The binder covered a mostly helical surface of the protein FliT from Chitinimonas taiwanensis, where a patch of leucines and a valine lay among charged residues and glutamines. The binder was a nanobody, and each round made swaps in the best design so far, called the baseline. All structures and outcomes here were computed, and none was measured.

Target sequence: MAYRDLLLSTQELQTLARQEEWDALLEALPRQQAAQQAIEAAAPNLQQMPAEQREVLVDLLQQVEAANKETMTRIAAWRAEVATILDEIDSTRANAQRLHRAYGA

Starting nanobody: QVQLVETGGGLVQPGGSLRLSCTASGFDFSRAVMTWYRQAPGKQRELVAVIYPPDGGTNYTDSVRGRFTISRDNTKNMVYLQMNSLKPEDTAVYYCNVFSNDSWGQGTQVTVSS

The two are predicted to dock like this:
């Protein structure tokens, strides 16, 4: 069922983000996207759902939201770390180019 | 076909404990969101606890938090509800279910009275 698949795929991404397994995380994204698309295609009407089932669905979606938020926070932290590394690489190349020009002339 | 059989209810005094069991079949239990509900006489059925697959994240209605514990055994296809510090307000028929299933078992009666 699509909501269960959304939860399970979301938990998978969260686990991979906690482990910093970024390649595996990218490979897992299509499963979450497929679950989300299946829910959208079913176009569920929450007003027609029995009240008892709606309570569980609301809690399930809160679990999904919290897990997604953590995953996105960890991705943002990783992107910031990569950006710092790239800046250090660019500074090293710029310094090397300045030294080459100074002594090559 | 989904089948759910609740057992373990009974008569207890306030402050007592009971452990409810739910035997489940007819679906992939290890990937299922499992629930306990209860229905007191003259009241609507209310959610008591939920347990998520596979690692068992849980949640509870406020009135039972800290007193009740939901658990699962994926090898036996069973869900449990450990009920401690029982109060007369906990008197109800207790039902287990799997998320989005519209059918109910017979439930198990829990009666808390002095």
């Amino acid at each position: 069922m699509a909501y269960r698949d959304l939860l399970l795929s979301t938990q998978e991404l969260q686990t991979l983000a906690r482990q910093e397994e970024w390649d595996a995380l990218l490979e897992a994204l299509p499963r979450q996207q497929a679950a989300q698309q299946a829910i959208e295609a079913a176009a569920p009407n929450l007003q027609q759902m029995p009240a008892e089932q709606r309570e569980v669905l609301v809690d399930l979606l809160q679990q999904v939201e919290a897990a997604n938020k953590e995953t996105m926070t960890r991705i943002a932290a990783w992107r910031a770390e990569v950006a710092t590394i790239l800046d250090e690489i660019d500074s090293t190349r710029a310094n090397a180019q300045r030294l080459h020009r100074a002594y090559g002339a | 076909q989904v089948q759910l059989v609740e057992t373990g209810g009974g008569l207890v005094q306030p402050g007592g404990s009971l452990r409810l069991s739910c035997t489940a079949s007819g679906f992939d239990f290890s990937r299922a969101v499992m629930t306990w509900y209860r229905q007191a006489p003259g009241k609507q059925r209310e959610l008591v606890a939920v347990i998520y697959p596979p690692d068992g994240g849980t949640n509870y209605t406020d009135s039972v938090r800290g007193r009740f514990t939901i658990s699962r055994d994926n090898t036996k296809n069973m869900v449990y509800l450990q009920m401690n510090s029982l109060k007369p307000e906990d008197t109800a028929v207790y039902y287990c279910n799997v998320f989005s299933n519209d059918s109910w078992g017979q439930g198990t009666q829990v009666t808390v009275s002095s």

Numbering runs sequentially along each chain and follows no antibody scheme. Residues belong to the binder unless assigned to FliT or the target.

## Round 1: positions 31 and 33

The first swaps, both in CDR1, were R to Y at position 31 and V to L at position 33. R31 formed a salt bridge with target D5 and rested on target L8, close to the like charge of target R4. V33 grazed target L7, V56 and L60.

The predicted effect of the pair was much weaker binding. No reliable pose emerged, and neither swap could be singled out.

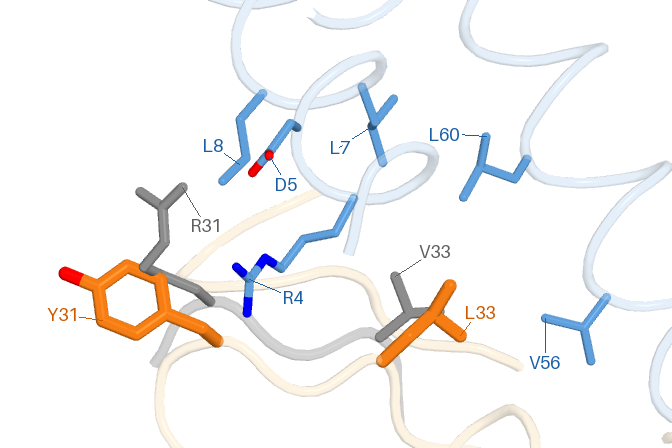
R to Y at position 31 and V to L at position 33 near target R4, D5, L8 and L60, with old side chains gray, new ones orange and target residues blue. These views use one predicted model apiece and draw its polar contacts as dashes; some don't hold up in repeat predictions, and the text doesn't count them.

## Round 2: positions 50 and 59

In CDR2, V to L at position 50 was paired with N to I at position 59. V50 brushed target V56 and D59, while N59 lay against target D59 and hydrogen-bonded to it.

The variant was predicted to bind far less strongly than the baseline, and its placement was uncertain. Isoleucine's inability to form a side-chain hydrogen bond may have mattered, as may leucine's extra bulk.

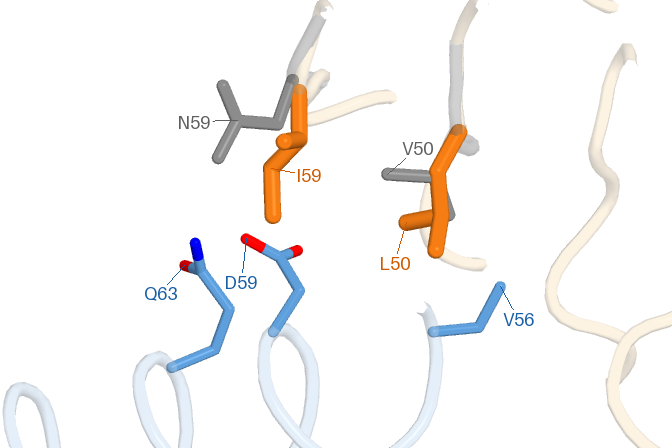
V to L at position 50 and N to I at position 59, overlaid on the baseline pose near target V56 and D59.

## Round 3: position 99

The swap was F to W at position 99, in CDR3. F99 nestled against target Q53, V56, L57 and L60.

When modelled, this binder bound much more weakly, without a dependable pose. The larger double ring probably did not fit this mostly hydrophobic patch.

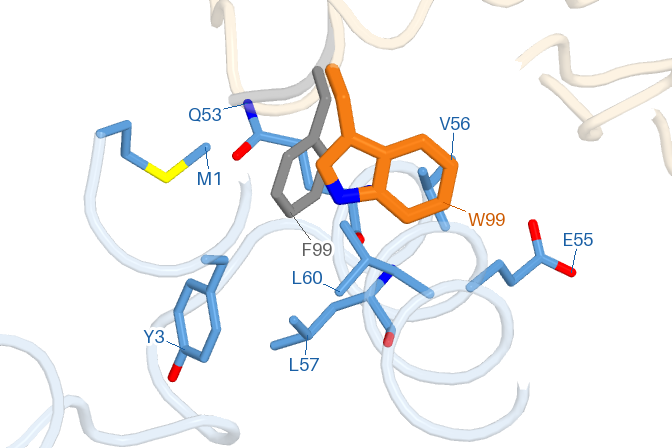
F to W at position 99, overlaid on the baseline pose near target V56, L57 and L60.

## Round 4: positions 54 and 102

This round combined P to N at position 54, in CDR2, with D to E at position 102, in CDR3. P54 scarcely reached target Q11, and D102 hydrogen-bonded to target Q53.

The predicted effect was much stronger binding, and both swaps entered the baseline. N54 hydrogen-bonded to target Q11, while E102 only skimmed target P50 and Q53. R31 lost its salt bridge to target D5, and P53 its packing against target L8. The new bond to Q11 plausibly helped, but neither swap was tested alone.

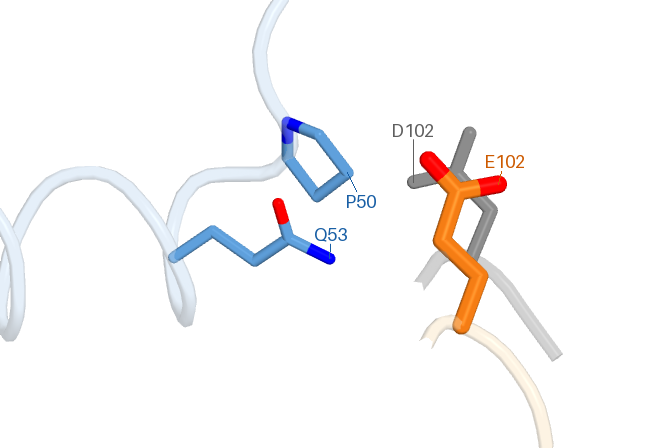
D to E at position 102, beside target P50 and Q53.

## Round 5: positions 56 and 59

Next came G to Q at position 56 and N to Y at position 59, both in CDR2. G56 lightly touched target Q11 and Q63, and N59 still bonded to target D59.

The variant seemed, in prediction, to bind far less strongly than the baseline. Both swaps added bulk, but without a trustworthy pose this round could not separate their effects.

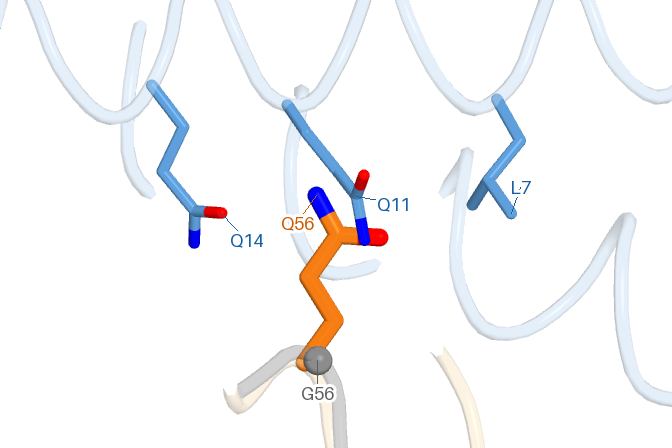
G to Q at position 56, overlaid on the baseline pose near target L7, Q11 and Q14.

## Round 6: position 99

The swap F to R at position 99 replaced the ring lying against target V56, L57 and L60.

This binder was computed to bind much more weakly and could not be placed reliably. Burying a charge among nonpolar side chains was probably costly.

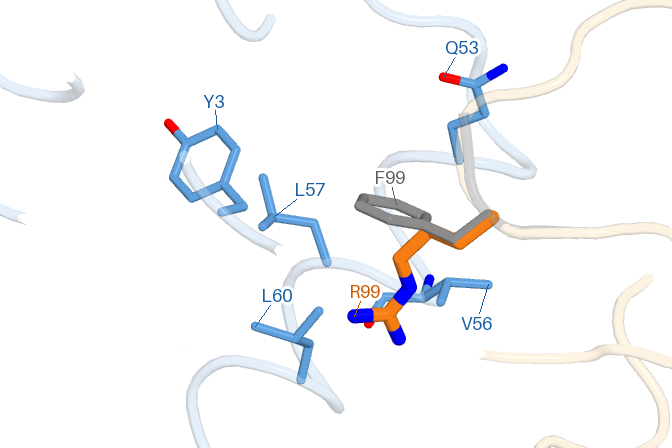
F to R at position 99, overlaid on the baseline pose near target V56, L57 and L60.

## Round 7: position 59

Here N to Y at position 59 was made alone, replacing the asparagine that touched and hydrogen-bonded to target D59.

The expected effect was stronger binding, and Y59 was carried forward. It lay against target D59 and hydrogen-bonded to target E55, while V50 now packed against target V56. Tyrosine apparently suited this acidic stretch by covering one residue with its ring and reaching another with its hydroxyl. The result also implicated Q56 in the loss in round 5.

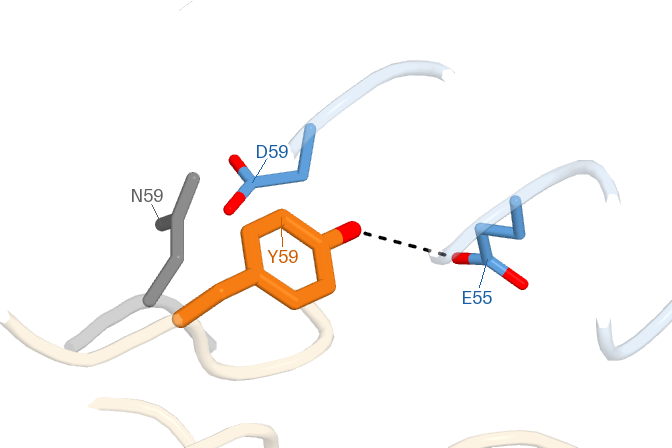
N to Y at position 59, beside target E55 and D59.

## Round 8: position 99

The swap F to Y at position 99 added a hydroxyl to the ring contacting target V56, L57 and L60.

The modelled variant appeared to bind far less strongly than the baseline, with no convincing pose. The hydroxyl may have lacked room or a polar partner.

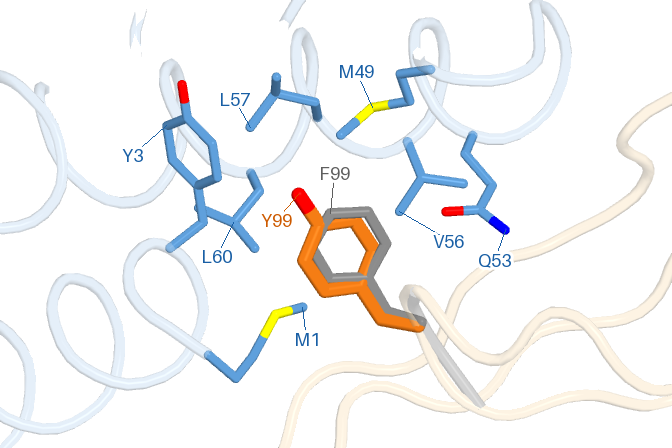
F to Y at position 99, overlaid on the baseline pose near target Y3, V56, L57 and L60.

## Round 9: positions 59 and 100

This round paired Y to N at position 59 with S to T at position 100, in CDR3. Y59 engaged target E55 and D59, and S100 sat against target M1.

On evaluation, predicted binding was much weaker and the pose unresolved. Undoing the tyrosine's gain probably contributed, while the share due to threonine's branching remained unknown.

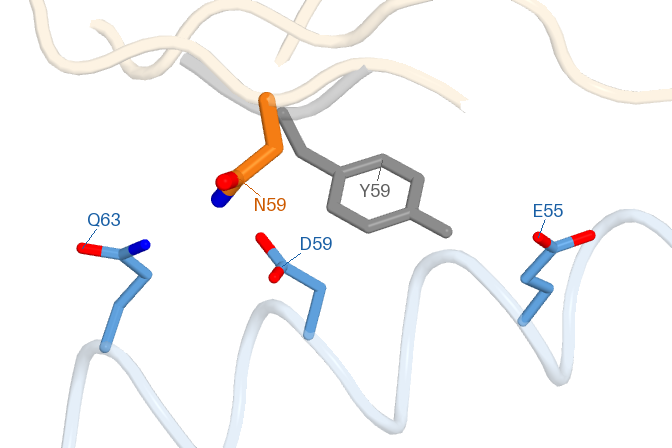
Y to N at position 59, overlaid on the baseline pose near target E55, D59 and Q63.

## Round 10: position 31

The swap was R to K at position 31. R31 leaned on target L8, near the positive charge of target R4.

The computed effect was much weaker binding. K31 still packed against target L8 and was no longer close to target R4, so the contacts did not explain the loss.

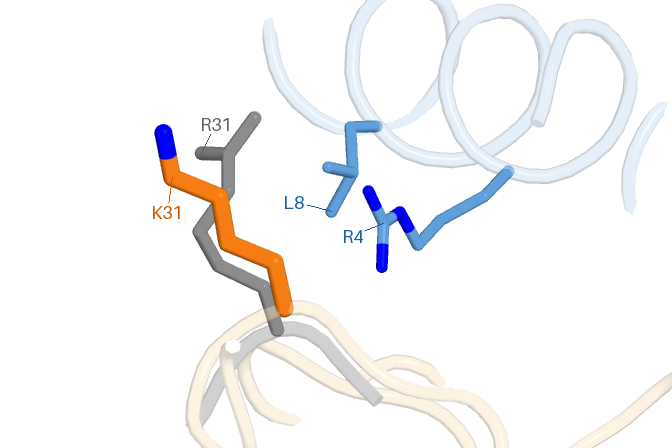
R to K at position 31, beside target R4 and L8.

## Round 11: positions 52 and 100

The swaps were Y to L at position 52 and S to F at position 100. Y52, in CDR2, packed against target L7, D59, L60 and Q63, hydrogen-bonding to that aspartate and to the backbone of target L60. S100 touched target M1.

The variant was predicted to bind far less strongly than the baseline, and its pose was unreliable. Leucine probably could not replace the ring and its bonds, though F100 might also have crowded the interface.

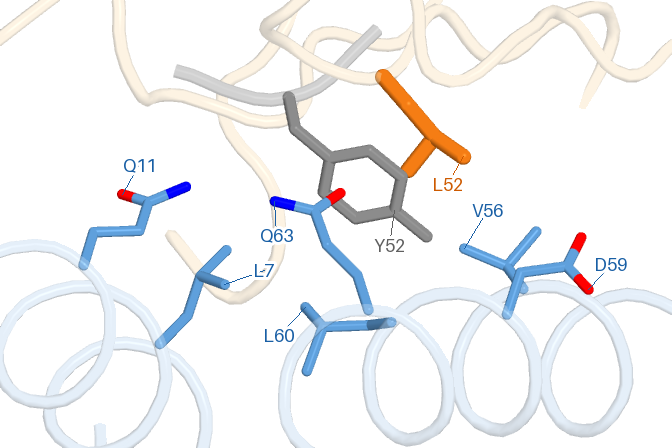
Y to L at position 52, among target L7, D59, L60 and Q63.

## Round 12: positions 54 and 56

Here N to K at position 54 accompanied G to H at position 56. N54 hydrogen-bonded to target Q11, and G56 grazed target Q11 and Q63.

When modelled, this binder bound much more weakly and had no clear placement. Losing the asparagine's bond may have hurt, and, as round 5 suggested, the loop may have needed glycine's small size or flexibility.

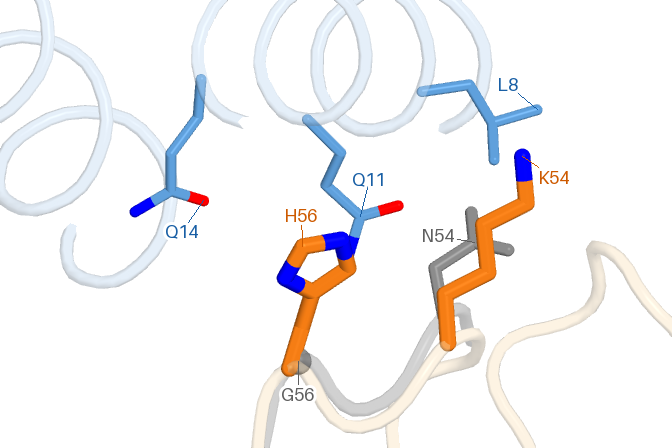
N to K at position 54 and G to H at position 56, overlaid on the baseline pose near target L8, Q11 and Q14.

## Round 13: positions 52 and 59

Two tyrosines changed, with Y to R at position 52 and Y to N at position 59. Y52 spanned target L7, D59, L60 and Q63, while Y59 contacted target E55 and D59.

The expected effect was much weaker binding, and no credible pose resulted. N59 had already fared worse than tyrosine, and arginine probably suited the target's leucines poorly.

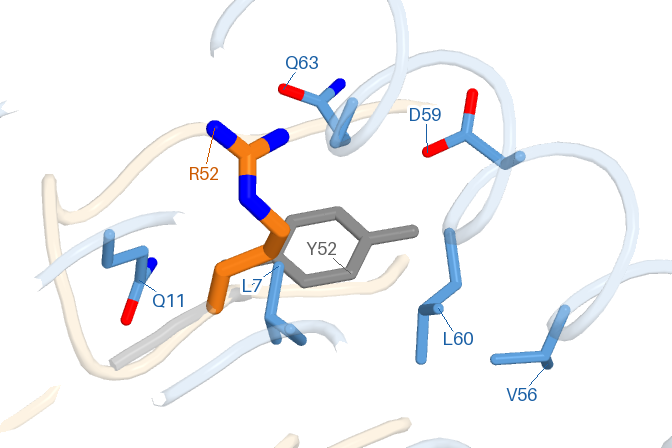
Y to R at position 52, overlaid on the baseline pose near target L7, D59 and L60.

## Round 14: positions 53 and 101

This round joined P to E at position 53 with N to G at position 101. P53 rested on target L7 and hydrogen-bonded through its backbone to target Q11. The backbone of N101 bonded to target Q53.

In prediction, the variant seemed to bind far less strongly than the baseline, leaving its contacts uncertain. Removing a proline and adding a glycine may have loosened CDR2 and CDR3.

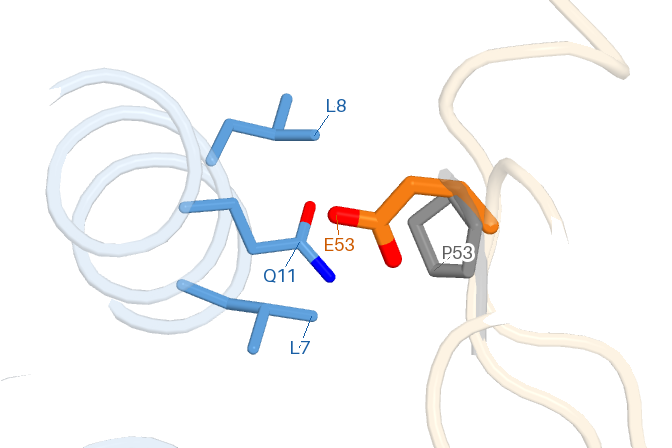
P to E at position 53, overlaid on the baseline pose near target L7, L8 and Q11.

## Round 15: positions 52 and 53

The swaps were Y to E at position 52 and P to R at position 53. Both old residues touched target L7, with Y52 also bonding to target D59 and L60, and P53 to target Q11.

This binder was computed to bind much more weakly, with no settled pose. Glutamate may have been repelled by target D59, and either swap could have disrupted packing.

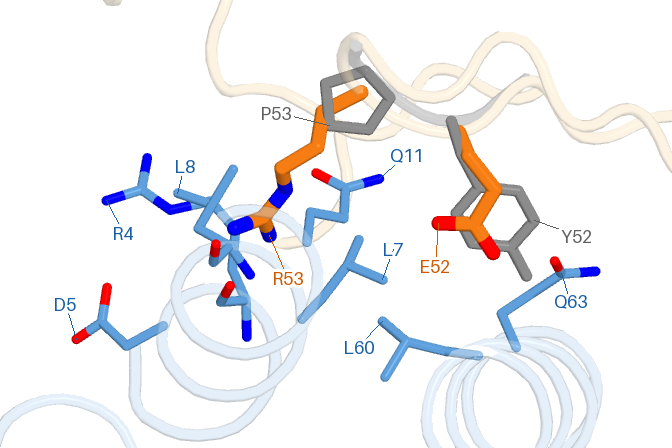
Y to E at position 52 and P to R at position 53, overlaid on the baseline pose near target L7, Q11 and L60.

## Round 16: position 54

The swap N to Y at position 54 replaced the residue hydrogen-bonded to target Q11.

The predicted effect was weaker binding. Y54 lay against target L8 but lost the hydrogen bond, suggesting that the polar contact was worth more here than added packing.

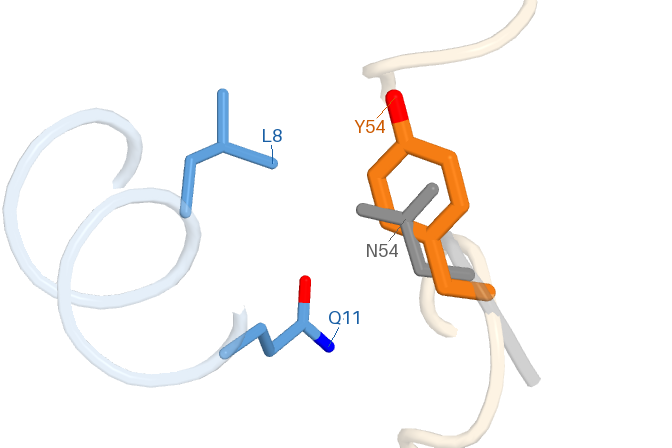
N to Y at position 54, beside target L8 and Q11.

## Round 17: position 100

The swap was S to E at position 100, where serine rested against target M1.

The modelled variant seemed to bind about as strongly as the baseline, and S100 stayed. E100 hydrogen-bonded to the backbone of target M1, perhaps only offsetting lost packing or the cost of drawing a charge out of water.

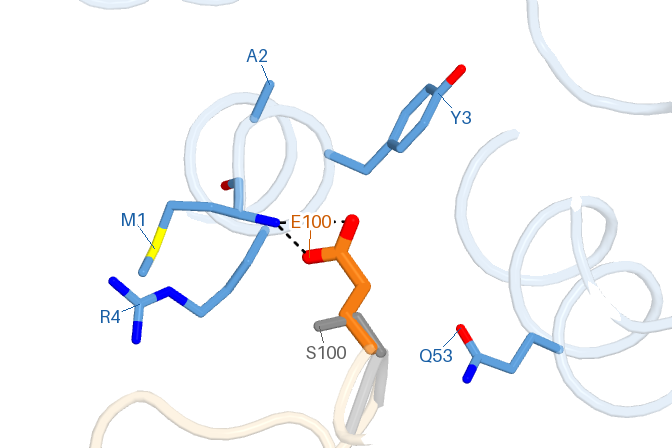
S to E at position 100, near target M1, Y3 and R4.

## Round 18: position 52

The swap Y to F at position 52 removed only a hydroxyl. Y52 packed against target L7, D59, L60 and Q63, with hydrogen bonds to target D59 and the backbone of target L60.

On evaluation, predicted binding was much weaker and no firm pose emerged. Since the ring remained, the hydroxyl's bonding was probably important.

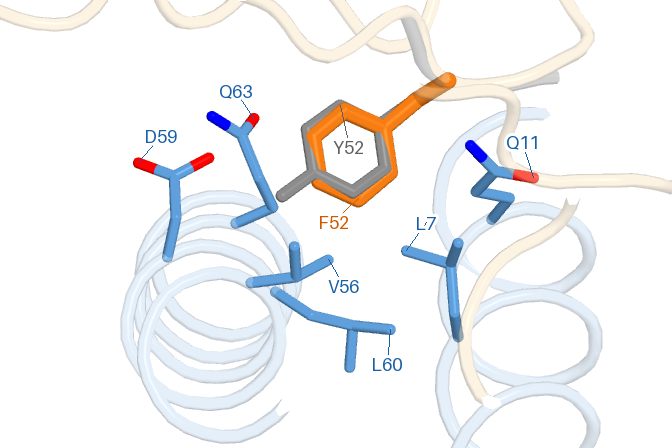
Y to F at position 52, overlaid on the baseline pose near target L7, D59, L60 and Q63.

## The resulting design

The best design came from round 7 and carried P to N at position 54, N to Y at position 59 and D to E at position 102. It was predicted to bind much more strongly than the starting nanobody, with a confidently modelled interface.

Final nanobody: QVQLVETGGGLVQPGGSLRLSCTASGFDFSRAVMTWYRQAPGKQRELVAVIYPNDGGTYYTDSVRGRFTISRDNTKNMVYLQMNSLKPEDTAVYYCNVFSNESWGQGTQVTVSS

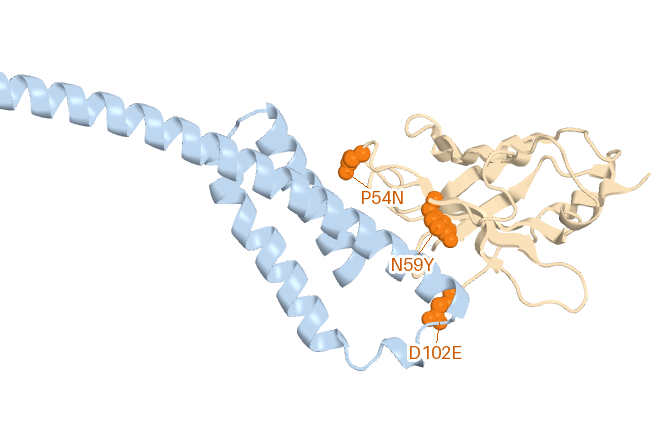
The whole final complex, with the target pale blue, the binder pale orange and side chains that differ from the start as orange spheres.

The predictions favored two aromatic anchors: phenylalanine at position 99 against target V56, L57 and L60, and tyrosine at position 52, combining packing with hydrogen bonds. Around them, they favored tyrosine at position 59 for target E55 and D59, and a small polar asparagine at position 54 for target Q11. T35, L47 and V50 also covered target V56, and Y37 bonded to the backbone of target E52, though none of these was varied alone.

The predictions argued against a larger, more polar or charged residue at position 99, and against even the conservative swaps to phenylalanine at position 52 or lysine at position 31. They also favored keeping G56 and, less certainly, P53 and N101, which changed only in paired swaps. Position 100 accepted glutamate, but its new hydrogen bond brought no predicted gain.